# An antibody Fv against a Chloroflexota AAA family ATPase

The starting design was an antibody Fv modelled with both chains against an AAA family ATPase from Chloroflexota.

Target: MDSPLISIVGPCSAGKSELARRLRAVGYRVKEVRQEHSGIPTLWRRFSSPDCLIYLDVDLQSAAQREGLEKPSSWWVEEREVRLVHAREHADLYIDTSALTPAEIFERALEFLDTEVTERNKKFHHRGH

Starting design: VH: EVQLVESGGGVVQPGGSLRLSCVASGFYVDDYNMNWVRQAPGKGLEWVAFVDYDGDEQYYAESVRGRFTISRDDSKNTVFLQMDSLRPEDTAIYYCAKARFDSGHKRSRHQIKHWGQGTLVTVSS VL: QSALTQPASVSGSPGQSITISCTGTTSDVVGYYSVSWYQQHPGKAPKAIIFDDDVRLSGISNRFSGSKFGNTASLTISGLQAEDEADYYCAAGTDSGRALFGGGTKVTVL

A model of the two together, with the target as the first chain:
Amino acid sequence: MDSPLISIVGPCSAGKSELARRLRAVGYRVKEVRQEHSGIPTLWRRFSSPDCLIYLDVDLQSAAQREGLEKPSSWWVEEREVRLVHAREHADLYIDTSALTPAEIFERALEFLDTEVTERNKKFHHRGH
Amino acid sequence: EVQLVESGGGVVQPGGSLRLSCVASGFYVDDYNMNWVRQAPGKGLEWVAFVDYDGDEQYYAESVRGRFTISRDDSKNTVFLQMDSLRPEDTAIYYCAKARFDSGHKRSRHQIKHWGQGTLVTVSS
Amino acid sequence: QSALTQPASVSGSPGQSITISCTGTTSDVVGYYSVSWYQQHPGKAPKAIIFDDDVRLSGISNRFSGSKFGNTASLTISGLQAEDEADYYCAAGTDSGRALFGGGTKVTVL
């Protein structure tokens, strides 16, 4: 049985692509969903059934700094407060990345996923009997 | 630090072909929309080609459509511009250009944050 | 068939303010699409200064400001200095998925 499907969502500049890259490098199946650019609230589960949803958050000031902008783009509020709300409410793991490095984000995701995989294996094995 | 290094420019006769390369560092080319922009001697900037971060969408200026092809090799972190059926009016400095967004809102996805230093293409007989 | 029109040149004395216009010639290109501005010194690659009509990039002097009204975007340089002497381009996307640059404006500091 393959590893669980991990989907990652969050606003622009939250670090989704880097986390996805690092998790794939250690063998997880990862899909980065661009939920923040969709008018479909449930895009994150529309074309796949993820086993785990990770939401990476970033405050608007930190996002602007990461993008090298003096202030946030005007549509970033809509992304965070409208397009991402459903995914945020259904996330299995929420990480505020505003003060975290990519390595720290990865470490937190790994800790959660190691636990989640262990609990899934216990449930699957237990149910099989 | 983001860097974009273009190469492959040179002198070619009309009807010839060239392939430009743009090697990126400090970011992954499959995380951002990428562009080619050219500037003829003494003239302004002209957008030439675009590929989105997924590689699913490509757009071309009408002046080059059907003759130029933008592509990527993600394993080498490199963007290419294949230029076929070259004409004297294609003579320009060609800039590789990185968009500000890894996936952009339609209204703003062509906004360019980083530029290479360019490579000169001269088409003359 | 350029859809973005800029004046060919604008000049000012040190300390003055100048404004460069960028007007769309077709159906709401400037009105709908975000306008970005680029500065290019002679012999150099362009550099982004303004995104999203009025958002400065980090490290760009607050003497540069952008605005948009209707189908016209504007770049204003206040407190004009010698290093501002350069070519300036506006840009916007289009419904076809193509992008446009204005023709460029040479700024001269007298």

Binder residues carry H: (heavy) or L: (light), target residues have no prefix, and numbering is sequential along each chain. CDR-H1 sat against helical S17 and R21, CDR-H2 met R34, and CDR-H3 reached R34, E67, S73 and W75. CDR-L2 ran along the G68–S73 loop, partly backbone to backbone. All structures and binding changes were computed predictions, not measurements.

## Trial 1: H:D102G/L:F51L/L:S58I

H:D102 salt-bridged R34 near like-charged E32, L:F51 rested on L69, and L:S58 hydrogen-bonded G68. Introducing these mutations gave no real shift in predicted binding.

H:G102 and L:L51 only grazed their partners, but L:I58 kept the backbone bond and spread over L69 and E70, while H:R100 paired with E67. Gains may have offset losses.

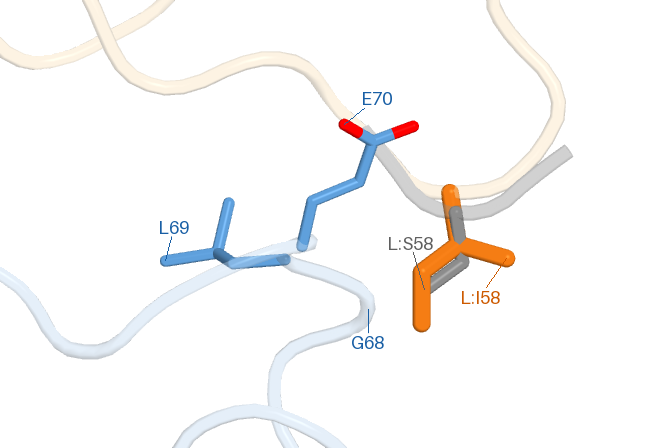
L:S58I beside G68, L69 and E70, with the old side chain gray, the new one orange and target residues blue. These views use one predicted model apiece and draw its polar contacts as dashes; the text goes by what most predictions agree on, which may be fewer bonds.

## Trial 2: H:Y28W/H:D102N/L:R56E

H:Y28 lay against R21, H:D102 paired with R34, and L:R56 held E70 through backbone and charge. The thing to know about this set was that it greatly weakened the predicted interaction.

No reliable pose emerged. Repulsion between L:E56 and E70 was a plausible cause, though not isolated.

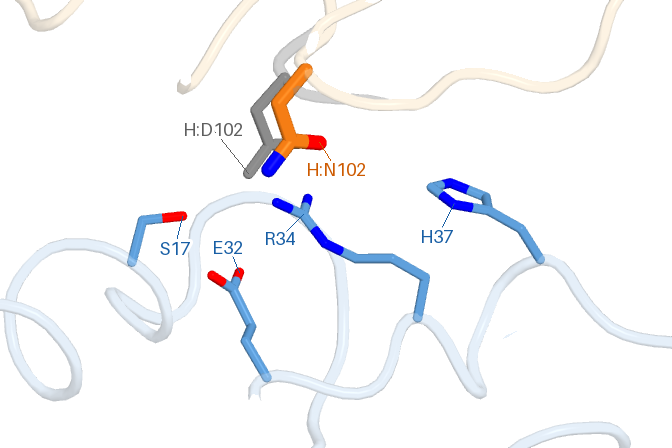
H:D102N laid onto the earlier pose, near S17, E32, R34 and H37.

## Trial 3: H:D30E

H:D30 scarcely reached R21. The H:D30E variant gained predicted affinity and became the baseline.

H:E30 formed a salt bridge with R21, probably because the extra methylene brought the same charge within reach.

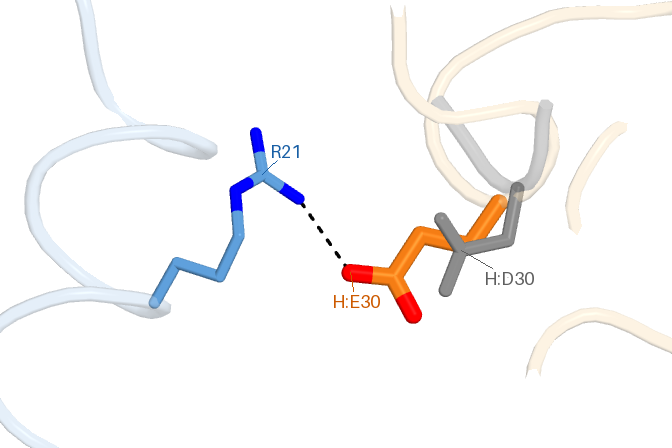
H:D30E beside R21.

## Trial 4: H:R100L/L:V55I

H:R100 hydrogen-bonded S73, and L:V55 touched L69 and K71. With these mutations, the modelled association seemed to improve, and both were carried forward.

H:L100 brushed E67 and L69, while the larger L:I55 added S73. H:K113 paired with E67, and H:R107 replaced H:F101 against W75. Fuller nonpolar packing along the loop may have helped.

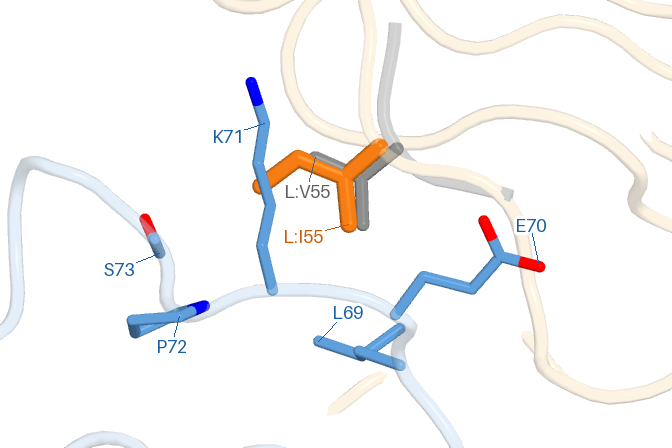
L:V55I along the target's L69–S73 stretch.

## Trial 5: H:Y53D/H:H105N/H:S108A

H:Y53 leaned on R34, H:H105 met W75, and H:S108 grazed it. The mutant was expected to bind about as avidly as the baseline, which stayed.

H:D53 and H:D54 salt-bridged R34, and H:N105 and H:A108 touched W75. H:D31 lost its S17 bond, perhaps cancelling any benefit.

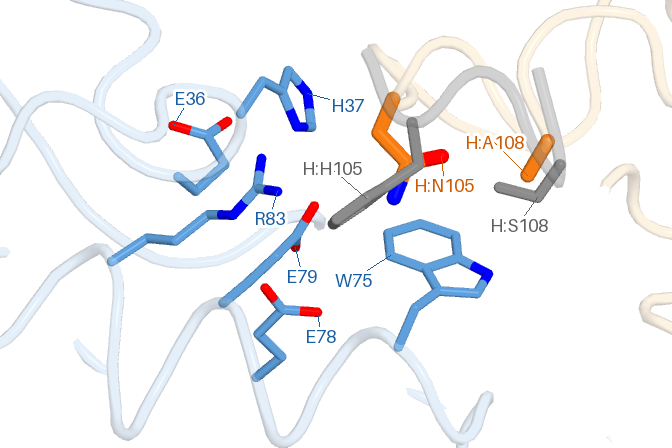
H:H105N/H:S108A near H37, W75, E78 and E79.

## Trial 6: H:S108G/L:R56Y/L:S58T

H:S108 skimmed W75, L:R56 paired with E70, and L:S58 bonded to the G68 backbone. On introducing these mutations, we saw much looser predicted binding.

The complex had no dependable pose. As in trial 2, losing the positive charge opposite E70 was one possible explanation.

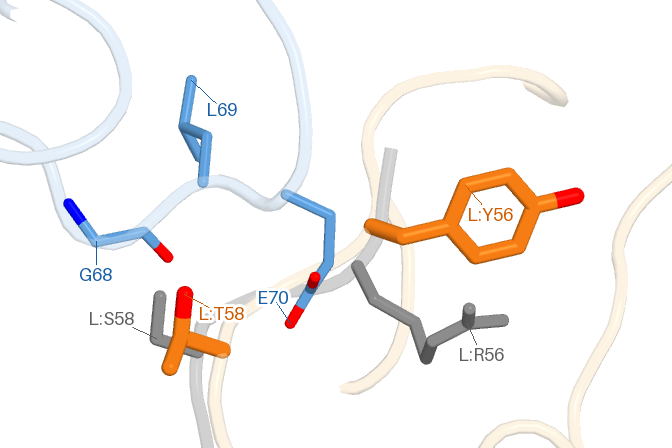
L:R56Y/L:S58T with G68, L69 and E70.

## Trial 7: H:D31N/L:D54V/L:R56K

H:D31 bonded to S17 and salt-bridged R21, L:D54 paired with K71, and L:R56 with E70. Introducing the set brought a steep decline in predicted binding.

L:K56 preserved the E70 contacts, and H:N31 hydrogen-bonded S17 and R34. However, the K71 salt bridge vanished, as did those from H:30 and H:31 to R21, suggesting that the removed acids mattered.

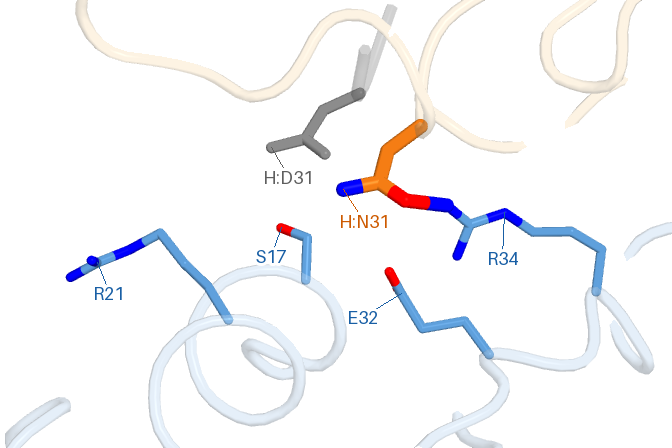
H:D31N among S17, R21, E32 and R34.

## Trial 8: H:Y28R/H:Y53I/L:S58D

H:Y28 rested on R21, H:Y53 on R34, and L:S58 bonded to G68. The main point about this combination was that it sharply weakened the modelled interaction.

H:I53 still met R34, but H:R28 put positive charge beside R21, and L:D58 lost serine's side-chain bond to G68. Either could have contributed.

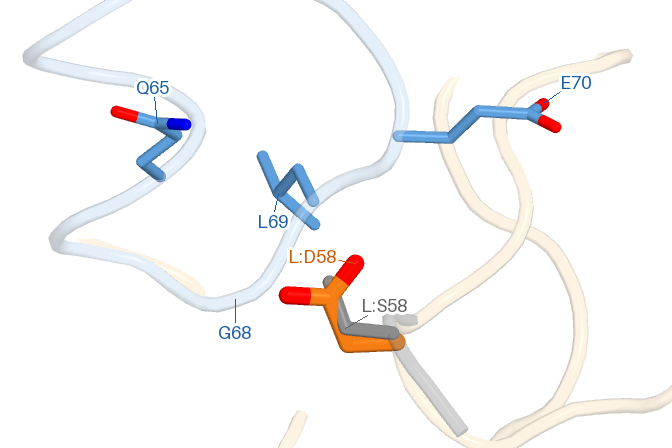
L:S58D near Q65, G68, L69 and E70.

## Trial 9: H:D31I

H:D31 engaged S17 and R21 through polar contacts. The H:D31I variant lost a great deal of predicted affinity.

H:I31 nestled against S17 and R34 but could not pair with R21, and H:E30 lost its R21 bridge too. Nonpolar packing apparently could not replace the carboxylate.

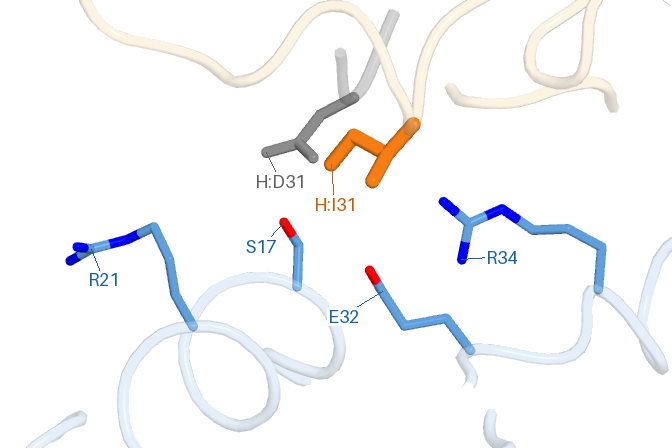
H:D31I among S17, R21, E32 and R34.

## Trial 10: H:D31S

H:D31 again began with its S17 hydrogen bond and R21 salt bridge. With H:D31S, the modelled association seemed to deteriorate, though less than with isoleucine.

H:S31 hydrogen-bonded S17 and R34, yet R21 again lost its acidic partners. Polarity without charge appeared insufficient.

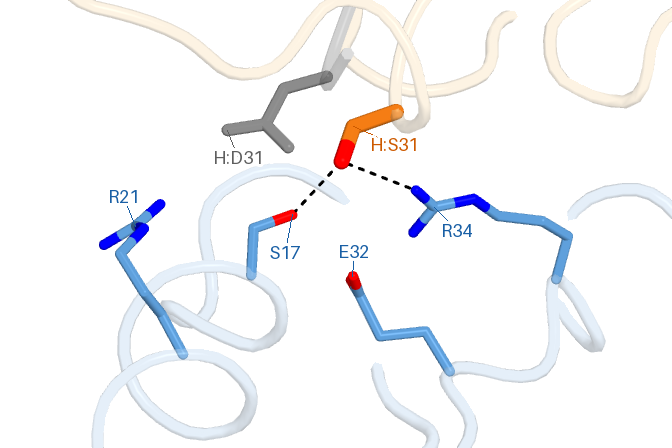
H:D31S among S17, R21, E32 and R34.

## Trial 11: H:G104Q/H:S108A/L:S34F

The H:G104 backbone bonded to H37, while H:S108 and L:S34 hardly reached W75. This binder was expected to bind about as avidly as the baseline and was not kept.

H:A108, L:F34 and H:F101 gathered around W75, but the H:G104–H37, H:D31–S17 and H:D102–R34 bonds disappeared, possibly an even trade.

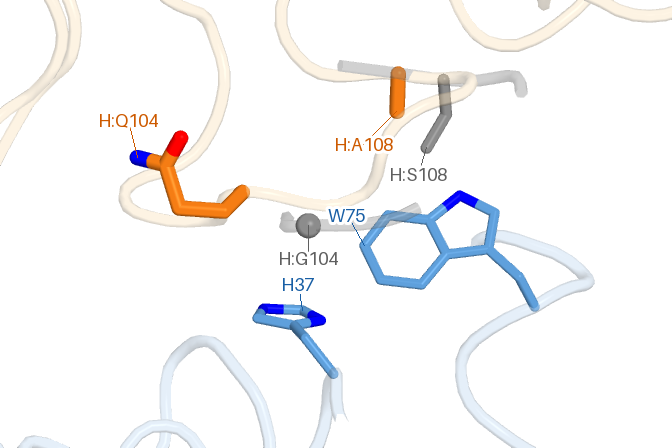
H:G104Q/H:S108A with H37 and W75.

## Trial 12: H:D52S/H:F101H/L:D52Y

H:D52 had no consistent contact, H:F101 touched E67 and W76, and L:D52 hydrogen-bonded S73. When these mutations went in, we saw tighter predicted binding, and all three joined the baseline.

L:Y52 lay against L69, S73, W75 and W76, hydrogen-bonding the last. H:H101 met C12 and E67, H:S52 stayed unengaged, and H:K113 lost its E67 salt bridge. Tyrosine plausibly suited this largely nonpolar patch, although its share was not isolated.

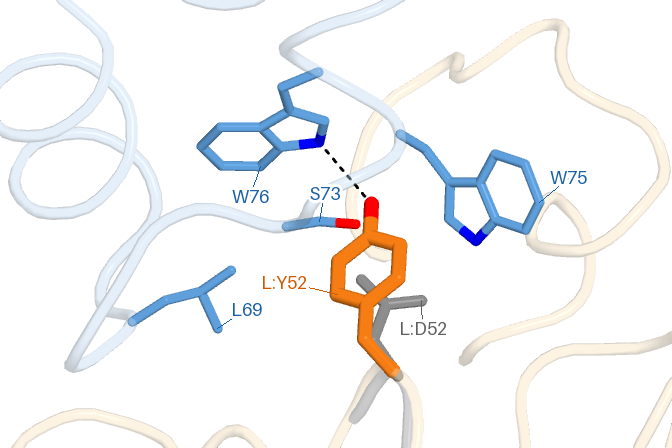
L:D52Y with L69, S73, W75 and W76.

## Trial 13: H:Y53W/L:Y52R

H:Y53 touched R34, and L:Y52 spanned L69, S73, W75 and W76. Introducing the pair produced a large decline in predicted binding.

H:W53 stayed on R34, but H:D102 lost its bridge there, and L:R52 kept only S73. Lost aromatic packing, disruption at R34 or both were likely responsible.

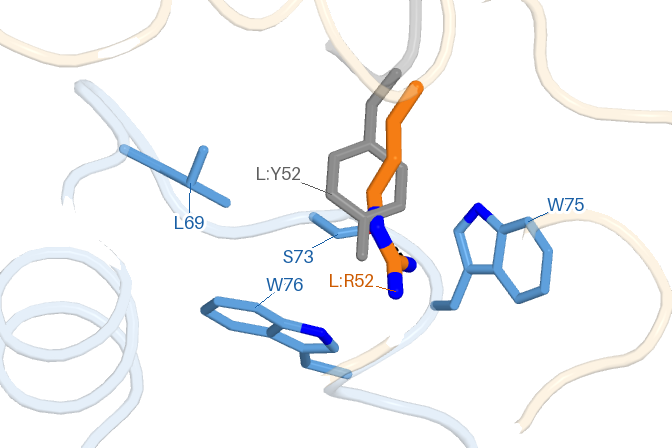
L:Y52R with L69, S73, W75 and W76.

## Trial 14: H:R107V/L:Y52V/L:I55E

H:R107 lay on W75, L:Y52 covered the patch around W76, and L:I55 touched L69, K71 and S73. What stood out about this set was that it severely weakened the predicted interaction.

No trustworthy pose remained to explain why. Smaller side chains near W75 and a charge against L69 may have undone the packing.

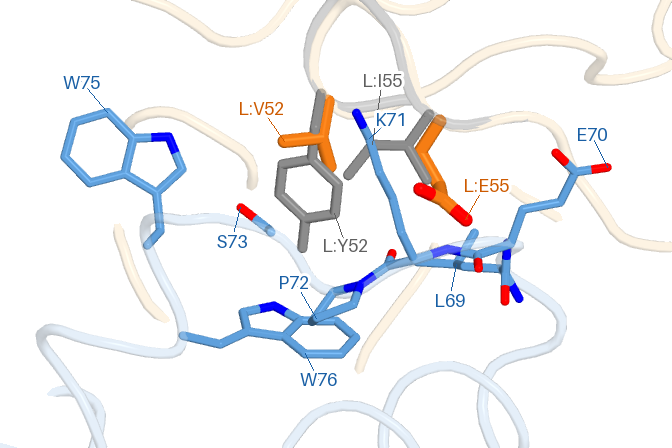
L:Y52V/L:I55E laid onto the earlier pose, near L69, K71, S73, W75 and W76.

## The final design and what the target wanted

The best design came from trial 12 and carried H:D30E/H:D52S/H:R100L/H:F101H/L:D52Y/L:V55I. It was predicted to bind far better than the start, with moderate confidence in its interface.

Final design: VH: EVQLVESGGGVVQPGGSLRLSCVASGFYVEDYNMNWVRQAPGKGLEWVAFVSYDGDEQYYAESVRGRFTISRDDSKNTVFLQMDSLRPEDTAIYYCAKALHDSGHKRSRHQIKHWGQGTLVTVSS VL: QSALTQPASVSGSPGQSITISCTGTTSDVVGYYSVSWYQQHPGKAPKAIIFYDDIRLSGISNRFSGSKFGNTASLTISGLQAEDEADYYCAAGTDSGRALFGGGTKVTVL

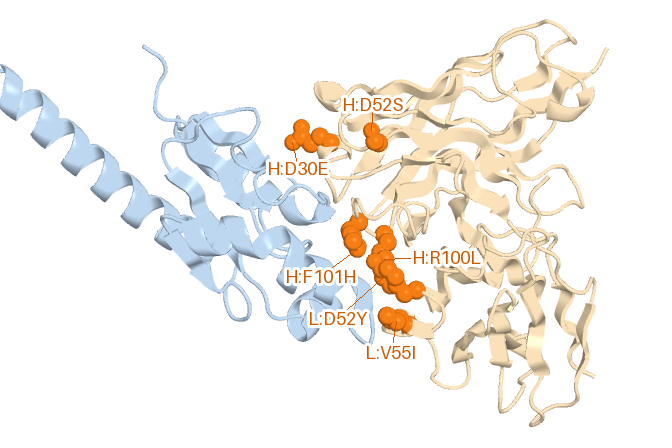
The final complex, with the target pale blue, the binder pale orange and side chains that differ from the start as orange spheres.

The predictions favored acids facing R21: glutamate at H:30 for reach and aspartate at H:31, both supported by single mutations. Less directly, combined mutations favored tyrosine at L:52 against W75 and W76, and aliphatic side chains at L:55 and H:100 near L69. Along the target loop, they favored an acid at L:54 for K71, a base at L:56 for E70, and a backbone bond from L:58 to G68. H:53, H:102, H:104 and H:105 tolerated some change in combination.

The clearest thing to avoid was neutralizing H:31. The predictions also disfavored sets that put positive charge beside R21, removed it opposite E70, or took the aromatic ring from L:52.